The target was a bacterial sugar isomerase.

Target sequence: MRKMRLGMHSYTLHLWGFGQNWGIHDKPYAKTFDLFKLMDYAVEWGLDGLHITGTDLETKDDARLAEVAAAAKERGLYLEYNCSLNEEFDTRLNETFESAVTVASKLNAELVKFSLDIRRERPLYGSCFQPTVMRQLAGIYDQIKKAIPTIEKFGIPVALENHTETYADEILWLVDKVNHPLVQVCVDTVNSFGVLEGPQAAVEKLASRAICNHFCDHQLSRDQYGARFHGVAIGDGDIDVQKVLDLIRRVSPTDKITFEIEWDMENDTLEEAKAKQMDACIRSIRYLRDVLKVGREDELVDLYCNK

Starting minibinder sequence: MRYKPIRIPPNPDGSDDGGGGYYWRFVPVTDDDDEDDDVLEAKVRQLKDFVLFMPTSSLRNLLTDEQIEAIRNS

Modelled complex:
């Protein structure tokens, strides 16, 4: 059985100010602790690394990048750099392919991950390869081809993520068209619900190309607005997370699992939701380590080492 | 009876930022649908594939048993 390292996407604690700000809130959630304290928690929780964003960096000047790289190295944590091409609501995530690998190099990050930010009009959901979507993918292909010399210069892989607006086959079209060993896939195990692809079906298509993953669980429910899909702690949802993990272990070129919890505040106060999100984060780490056997195999005696 | 999926934004204001989840509605295909035949058939196939891959216990959170059977047989 192939050994897997365990990392956390910082969005798991987005209500604590990490990862990304969503556009339904005019202000970023305030950080009550910084990225370096999050690294301390990662060590305490027995994680091997962090998957971080421009929101976590706050600034991208060389001094800041060097400081973050040094802090991760001192703690024995790997970094992955998560980017967007055209994020509307949190522009700190935005990079070009060239600038992303440049920042990742200064971070000593193992790879960059891209959300492509494809615009898909609501009536175009339900079918693959619509012309307006394909024009955008062709434009991104041109941007990637232009960036190839820079990607090769730094030798940092680029992982293109299936996001809630793209089908697995559309991502594969792009990766296959580029046809470069440093440009591959990030498989997100639940984003496929955004295009109504079952997570196992999407993972079966993408996993053999996936140098990166976002490992998630979702609950399926129904309310007055329709069929709802939302994030939950790993193990609490409707995804057969063991089956998804087994496929990734068997066929993916990566030796890492990057878990992510897309916690929904719903009708809670912010303080209630923050507490539930942190609890979900901790429960997910225990489930990943103890039940799914991902990451460190030593005993998780106390994730809250307040002794 | 055949069904097609309709994507609904996660926010009541129609925004599609996905911050806390997202919605689908599964509605009957009617003779009044004026979508392109190829687009409609792709949507019907997409919903069938989804229902074939998901556990029945999870699907019962979303659909009636009658709907599940109809979609699987479409």
């Amino acid at each position: 059985m192939r050994k897997m390292r365990l990392g956390m996407h910082s969005y798991t604690l987005h209500l604590w100010g990490f990862g990304q700000n969503w556009g339904i809130h005019d202000k970023p959630y305030a950080k009550t602790f910084d990225l370096f304290k999050l690294m301390d928690y990662a060590v305490e929780w027995g994680l091997d690394g962090l998957h971080i964003t421009g929101t976590d960096l706050e600034t991208k000047d060389d001094a800041r990048l060097a400081e973050v790289a040094a802090a991760a190295k001192e703690r024995g944590l790997y970094l992955e750099y998560n980017c967007s091409l055209n994020e509307e609501f949190d522009t700190r995530l935005n990079e070009t392919f060239e600038s992303a690998v440049t920042v990742a190099s200064k971070l000593n990050a193992e790879l960059v991950k891209f959300s492509l930010d494809i615009r898909r009009e609501r009536p175009l959901y339900g079918s693959c390869f619509q012309p307006t979507v394909m024009r955008q993918l062709a434009g991104i292909y041109d941007q990637i081809k232009k960036a190839i010399p820079t990607i090769e210069k730094f030798g940092i892989p680029v992982a293109l993520e299936n996001h809630t607006e793209t089908y697995a086959d559309e991502i594969l079209w792009l990766v296959d068209k580029v046809n470069h060993p440093l440009v591959q896939v990030c498989v997100d195990t639940v984003n496929s619900f955004g295009v109504l692809e079952g997570p196992q079906a999407a993972v079966e298509k993408l996993a053999s190309r996936a140098i990166c993953n976002h490992f998630c669980d979702h609950q399926l429910s129904r309310d007055q607005y329709g069929a709802r899909f939302h994030g939950v702690a790993i193990g609490d949802g409707d995804i057969d997370v063991q089956k998804v993990l087994d496929l990734i272990r068997r066929v993916s070129p990566t030796d890492k699992i990057t878990f992510e919890i897309e916690w929904d505040m719903e009708n809670d106060t912010l303080e209630e939701a923050k507490a539930k999100q942190m609890d979900a984060c901790i429960r997910s780490i225990r489930y990943l380590r103890d039940v799914l056997k991902v990451g460190r195999e030593d005993e998780l005696v106390d994730l809250y080492c307040n002794k | 009876m055949r069904y097609k999926p309709i994507r609904i934004p996660p926010n009541p204001d129609g925004s599609d930022d996905g911050g806390g989840g997202y919605y689908w509605r599964f509605v009957p295909v009617t003779d009044d649908d004026d979508e392109d035949d190829d687009v409609l058939e792709a949507k019907v196939r997409q919903l069938k594939d989804f229902v074939l891959f998901m556990p029945t216990s999870s699907l019962r959170n979303l659909l009636t048993d009658e709907q599940i059977e109809a979609i699987r047989n479409s």

All structures and outcomes were computed rather than measured, with each effect judged by comparing predicted interfaces.

## Round 1: F50H

F50H sharply decreased predicted affinity relative to the reference, meaning the best design so far, here the starting sequence. In the binder's first helix, Phe50 had rested against target residues Phe193, Leu196 and Phe229. The variant could not be placed reliably, perhaps because the smaller, polar histidine suited this hydrophobic patch poorly.

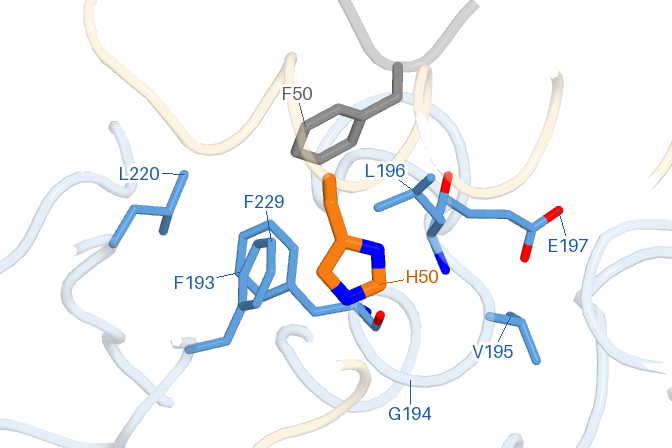
F50H overlaid on the reference pose near target Phe193, Leu196 and Phe229, with the old side chain gray, the new one orange and target residues blue. Here and below, any dashes link polar atoms that lie close in one sampled model; the text counts only contacts that most of the models share.

## Round 2: D16S+Y23E

With D16S+Y23E, the modelled interface deteriorated. Binder loop residue Asp16 had no steady partner, whereas Tyr23, on the second strand, had hydrogen-bonded to target Asp223 and lain against Tyr225, Gly226 and Arg228. Glutamate might be repelled by Asp223, but the pose was uncertain and neither change was isolated.

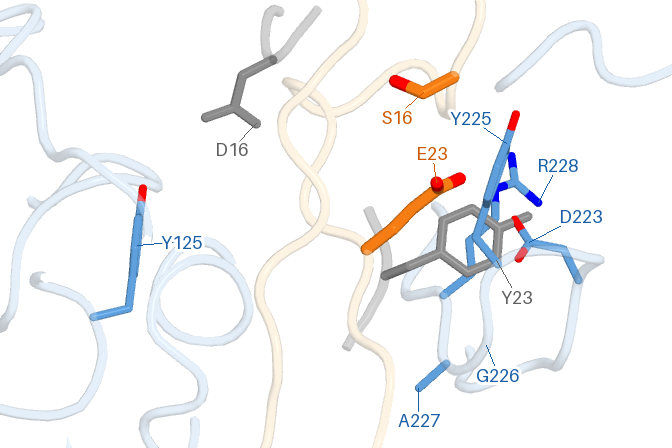
D16S+Y23E, with target Asp223, Tyr225 and Arg228.

## Round 3: P55I

P55I caused a large decrease in predicted affinity and left no dependable pose. Binder Pro55 had made no consistent target contact, so contacts did not explain the loss. Its rigid ring may have shaped the loop between the helices.

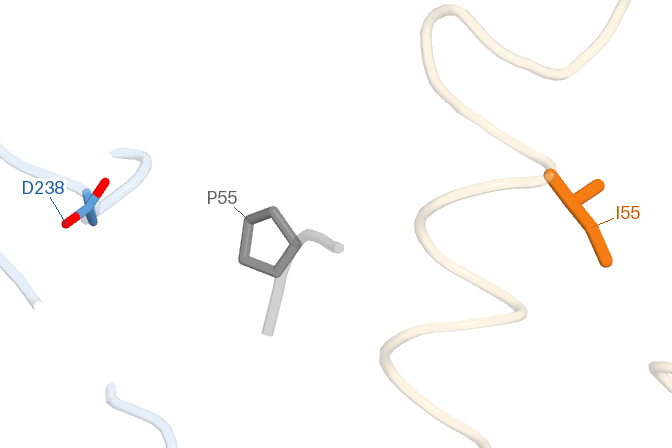
P55I overlaid on the reference pose, with target Asp238.

## Round 4: F26L+F50L

The modelled interface deteriorated severely under F26L+F50L. Binder Phe26, on the second strand, had touched target Leu196 and Ala227, sharing Leu196 with binder Phe50. The variant's position was unresolved; although leucine is hydrophobic, the two replacements probably covered less surface than the rings.

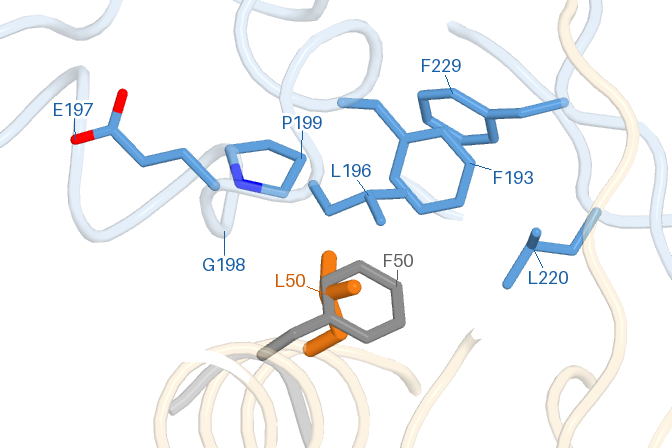
F50L beside target Phe193, Leu196 and Phe229.

## Round 5: W24S+M54W

Predicted affinity decreased steeply with W24S+M54W. From the second strand, binder Trp24 had contacted target Tyr125, Val195, Leu196 and Phe229 and hydrogen-bonded to the Phe193 backbone. Binder loop residue Met54 had also touched Phe193. Serine may have left a cavity, or the new tryptophan caused crowding; no trustworthy pose was available to distinguish these.

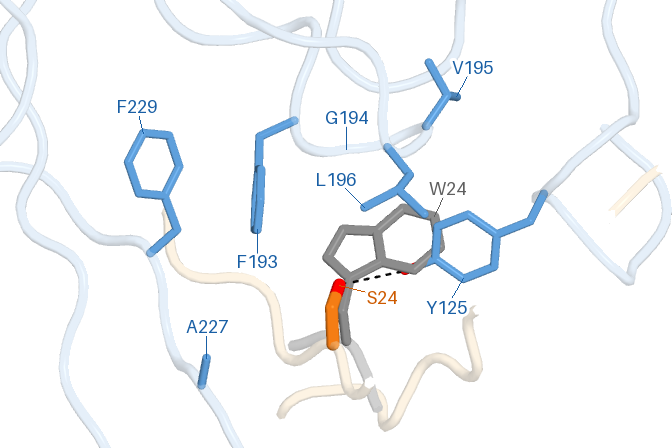
W24S among target Tyr125, Val195, Leu196 and Phe229.

## Round 6: P5Y

P5Y decreased predicted affinity. Pro5, on the binder's first strand, had leaned on target Leu196. The bulkier tyrosine possibly did not fit there, although the variant's placement was uncertain.

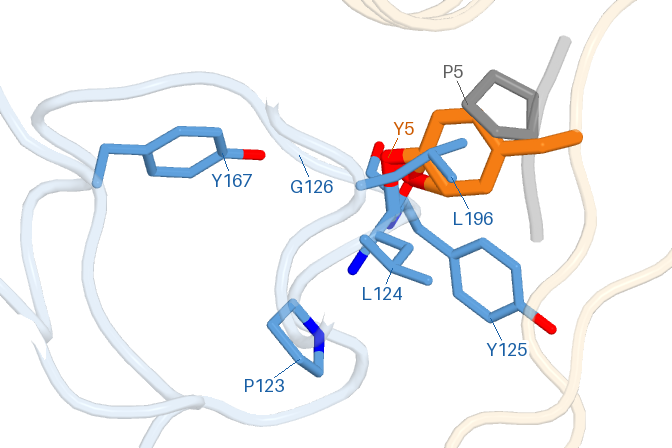
P5Y near target Tyr125 and Leu196.

## Round 7: F50I

After F50I, the modelled interface deteriorated greatly. No clear binding arrangement replaced the one in which binder Phe50 met target Phe193, Leu196 and Phe229. Together with the histidine and leucine variants, this suggested a need for a side chain both large and nonpolar.

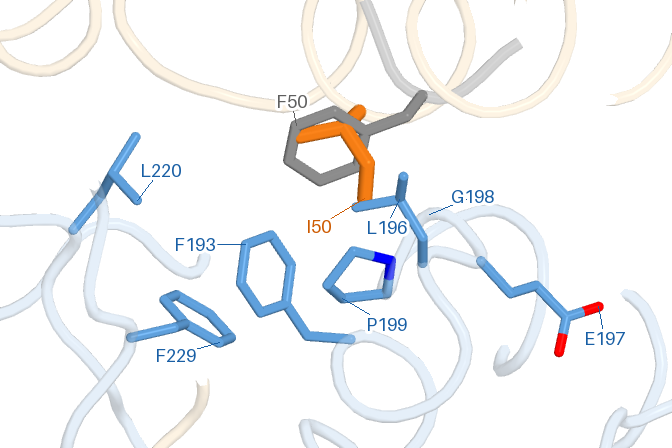
F50I with target Phe193, Leu196 and Phe229.

## Round 8: W24S+R25F

W24S+R25F produced a large decrease in predicted affinity, with no reliable pose. It removed the binder's Trp24 ring and the neighbouring Arg25 side chain, whose hydrogen bond to the target's Tyr225 backbone phenylalanine cannot form. Both variants containing W24S fared badly, implicating the tryptophan without isolating it.

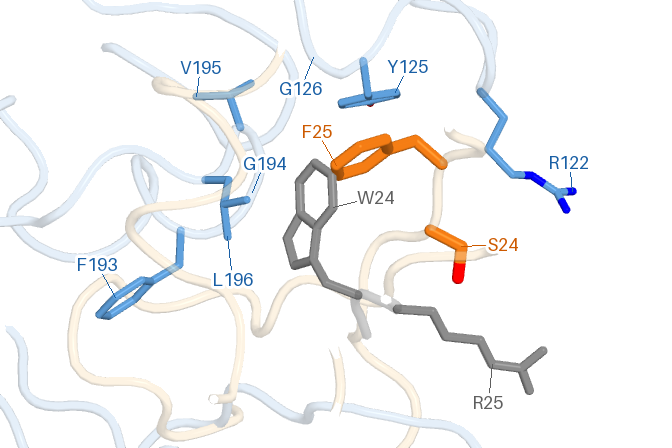
W24S+R25F overlaid on the reference pose, with target Tyr125, Phe193 and Leu196.

## Round 9: K43E+L47M

The modelled interface deteriorated with K43E+L47M, both in the first helix. Binder Lys43 had hydrogen-bonded to the target's Pro123 backbone and touched Gly126, while binder Leu47 only grazed target Leu196. Glutamate cannot donate that bond, a plausible cause that the paired change and doubtful pose left unconfirmed.

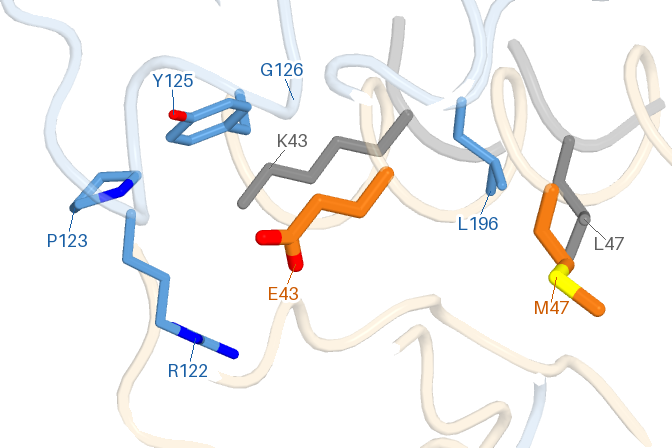
K43E+L47M near target Pro123, Gly126 and Leu196.

## Round 10: Y22D

Y22D left predicted affinity essentially unchanged, and the starting design remained the reference. Binder Tyr22, on the second strand, had contacted target Thr164, Phe193, Gly194 and Phe229, hydrogen-bonding to the backbones of Gly194 and Phe229. Aspartate instead formed a salt bridge with target Arg122, and binder Leu62 lost contact with Phe229. The charge pair apparently offset these losses.

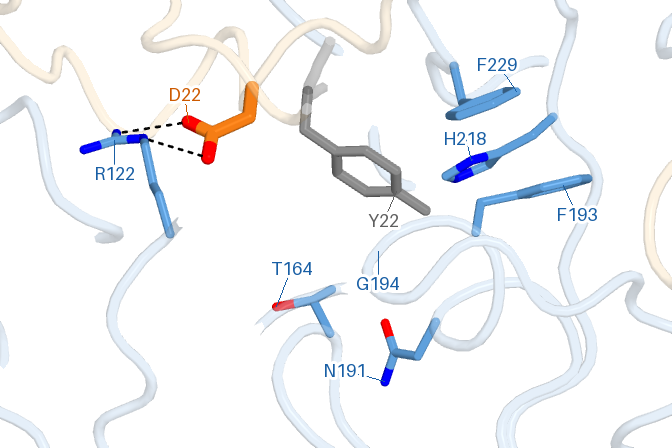
Y22D with target Arg122, Thr164, Phe193 and Phe229.

## Round 11: Y22F+L62I

Y22F+L62I improved the modelled interface and became the reference. Binder Phe22 lacked the hydroxyl bond to target Gly194 but retained the ring contacts and backbone pairing with Phe229, and also reached Asn191 and His218. In the second helix, binder Ile62 kept leucine's target partners: Leu220, Ser221, Ala227 and Phe229. A closer nonpolar fit at either position could account for the gain.

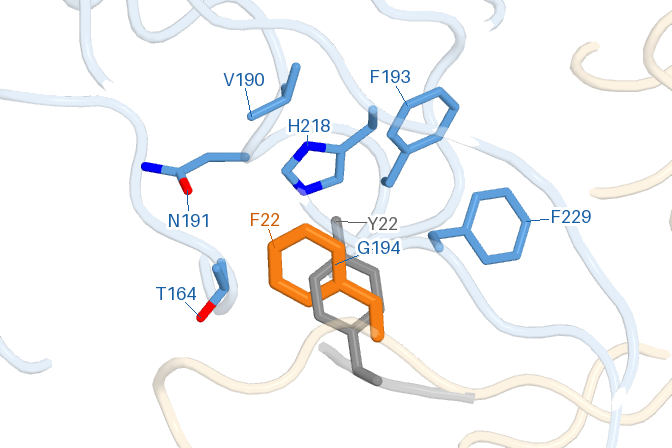
Y22F among target Asn191, Phe193, His218 and Phe229.

## Round 12: P12I+D17F

Predicted affinity held steady with P12I+D17F, which was not retained. In the loop between the binder's strands, position 12 lost a marginal contact with target Tyr225. Binder Asp17 had rested on target Ile24, whereas phenylalanine merely brushed Ile24 and Trp22, presumably burying little surface. Binder Arg7 also lost a hydrogen bond to target Tyr125.

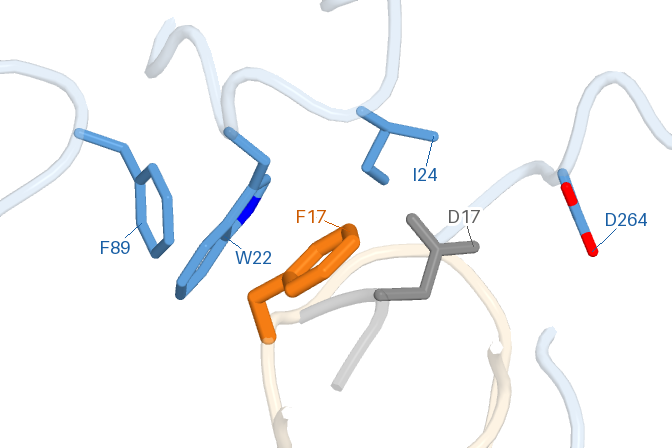
D17F near target Trp22 and Ile24.

## Round 13: G21T

G21T greatly increased predicted affinity and was carried forward. Just before the second strand, binder Gly21 had only skimmed target Phe229 and His230. Threonine hydrogen-bonded to target Asp264, and the binder's Gly20 backbone gained a bond to target His218, although the bond from binder Arg7 to target Tyr125 disappeared. Threonine probably helped by offering the carboxylate a hydroxyl partner and restraining a flexible loop.

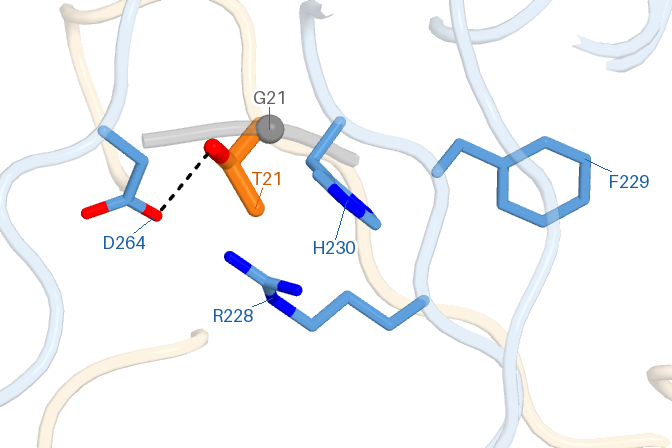
G21T with target Phe229, His230 and Asp264.

## Round 14: P9A+R60K

P9A+R60K made little difference to the modelled interface and was set aside. Alanine loosened the contact that binder loop residue Pro9 had made with target Arg122. In the second helix, lysine, like arginine before it, scarcely reached target Arg222. Binder Asp17 gained contact with target Trp22, without evident net benefit.

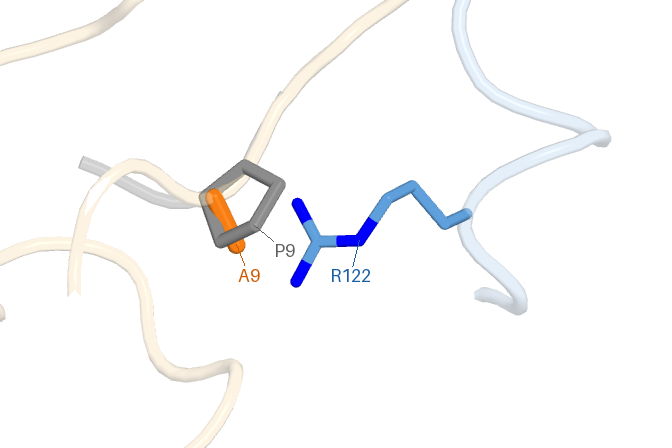
P9A beside target Arg122.

## Round 15: N11Q+Y23G

Under N11Q+Y23G, predicted affinity decreased sharply. Binder loop position 11 exchanged contact with target Ile24 for a hydrogen bond to Tyr225. Glycine at binder position 23 lost tyrosine's close packing and its hydrogen bonds to target Asp223 and Arg228. The bonds from binder Gly20 and Thr21 vanished too, while Phe22 and Gln46 gained others. As in round 2, removing the tyrosine was a likely but unisolated cause.

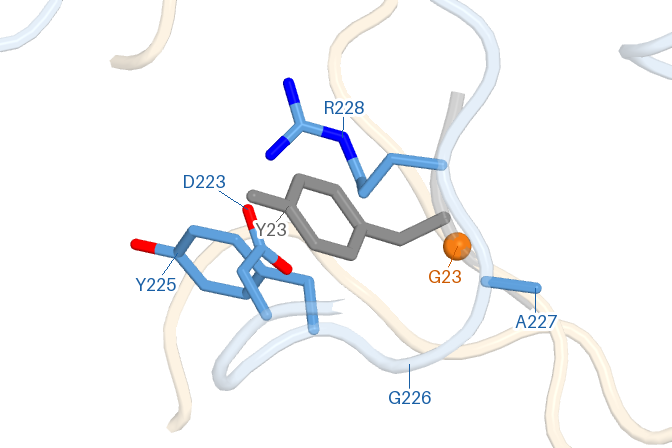
Y23G with target Asp223, Tyr225 and Arg228.

## Round 16: N61H

The modelled interface was about as favorable after N61H, so the reference stood. In the binder's second helix, histidine reproduced asparagine's contact with target Leu220 and its hydrogen bond to that residue's backbone, suggesting that either polar group sufficed. New contacts from binder Asp17 to target Trp22 and Ile24 brought no clear advantage.

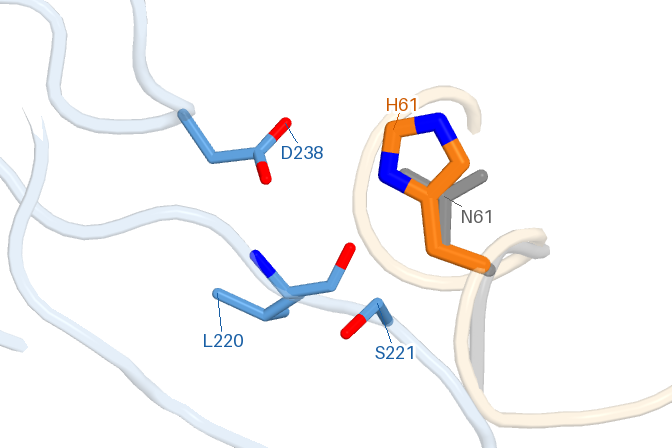
N61H near target Leu220, Ser221 and Asp238.

## Round 17: F53S+S58V

Predicted affinity increased with F53S+S58V, and both changes were kept. In the first helix, binder Phe53 had lain against target Ala201, which serine hardly reached. In the second, binder Val58 gave up serine's hydrogen bond to target Asp238 but still touched that residue and added Leu220. Binder Asp17 gained contact with target Trp22, while binder Leu47 lost contact with target Leu196. Valine's hydrophobic packing may have outweighed the losses, but neither change was tested alone.

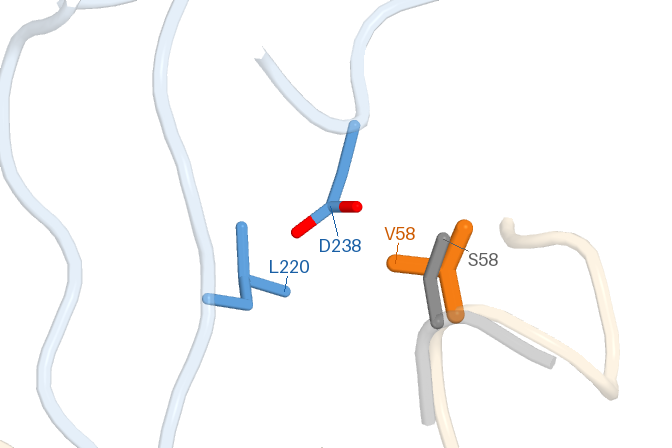
S58V beside target Leu220 and Asp238.

## What the predictions favored

The best design combined G21T+Y22F+F53S+S58V+L62I, and its confidently modelled interface was greatly improved over the start.

Final sequence: MRYKPIRIPPNPDGSDDGGGTFYWRFVPVTDDDDEDDDVLEAKVRQLKDFVLSMPTSVLRNILTDEQIEAIRNS

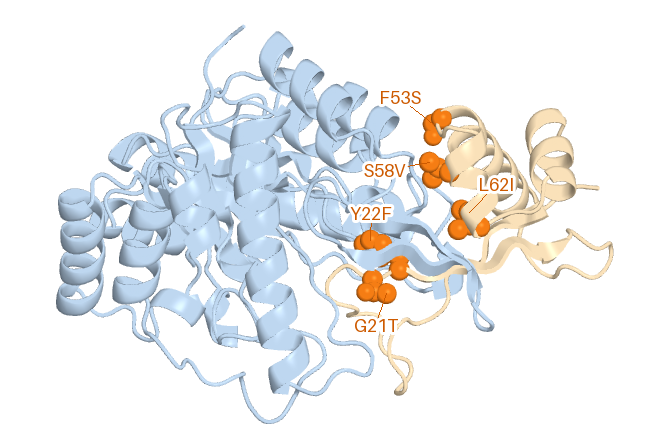
The final complex, with the target pale blue, the binder pale orange and side chains differing from the start as orange spheres.

The predictions favored large aromatic side chains over the target's hydrophobic Phe193, Leu196 and Phe229. Evidence was firmest for binder Phe50, while support for Trp24 and Phe26 came from paired changes. Alongside this core, they favored hydroxyl groups facing target carboxylates: binder Thr21 at Asp264 and, probably, Tyr23 at Asp223. Binder position 22 accepted either a ring or an aspartate paired with target Arg122. Around target Leu220, the best model placed branched nonpolar residues at binder positions 58 and 62 and a hydrogen-bonding residue at 61.

The predictions disfavored smaller or polar residues at binder position 50, tyrosine in place of Pro5, isoleucine in place of Pro55, and the combinations that removed Tyr23, Trp24 or Lys43.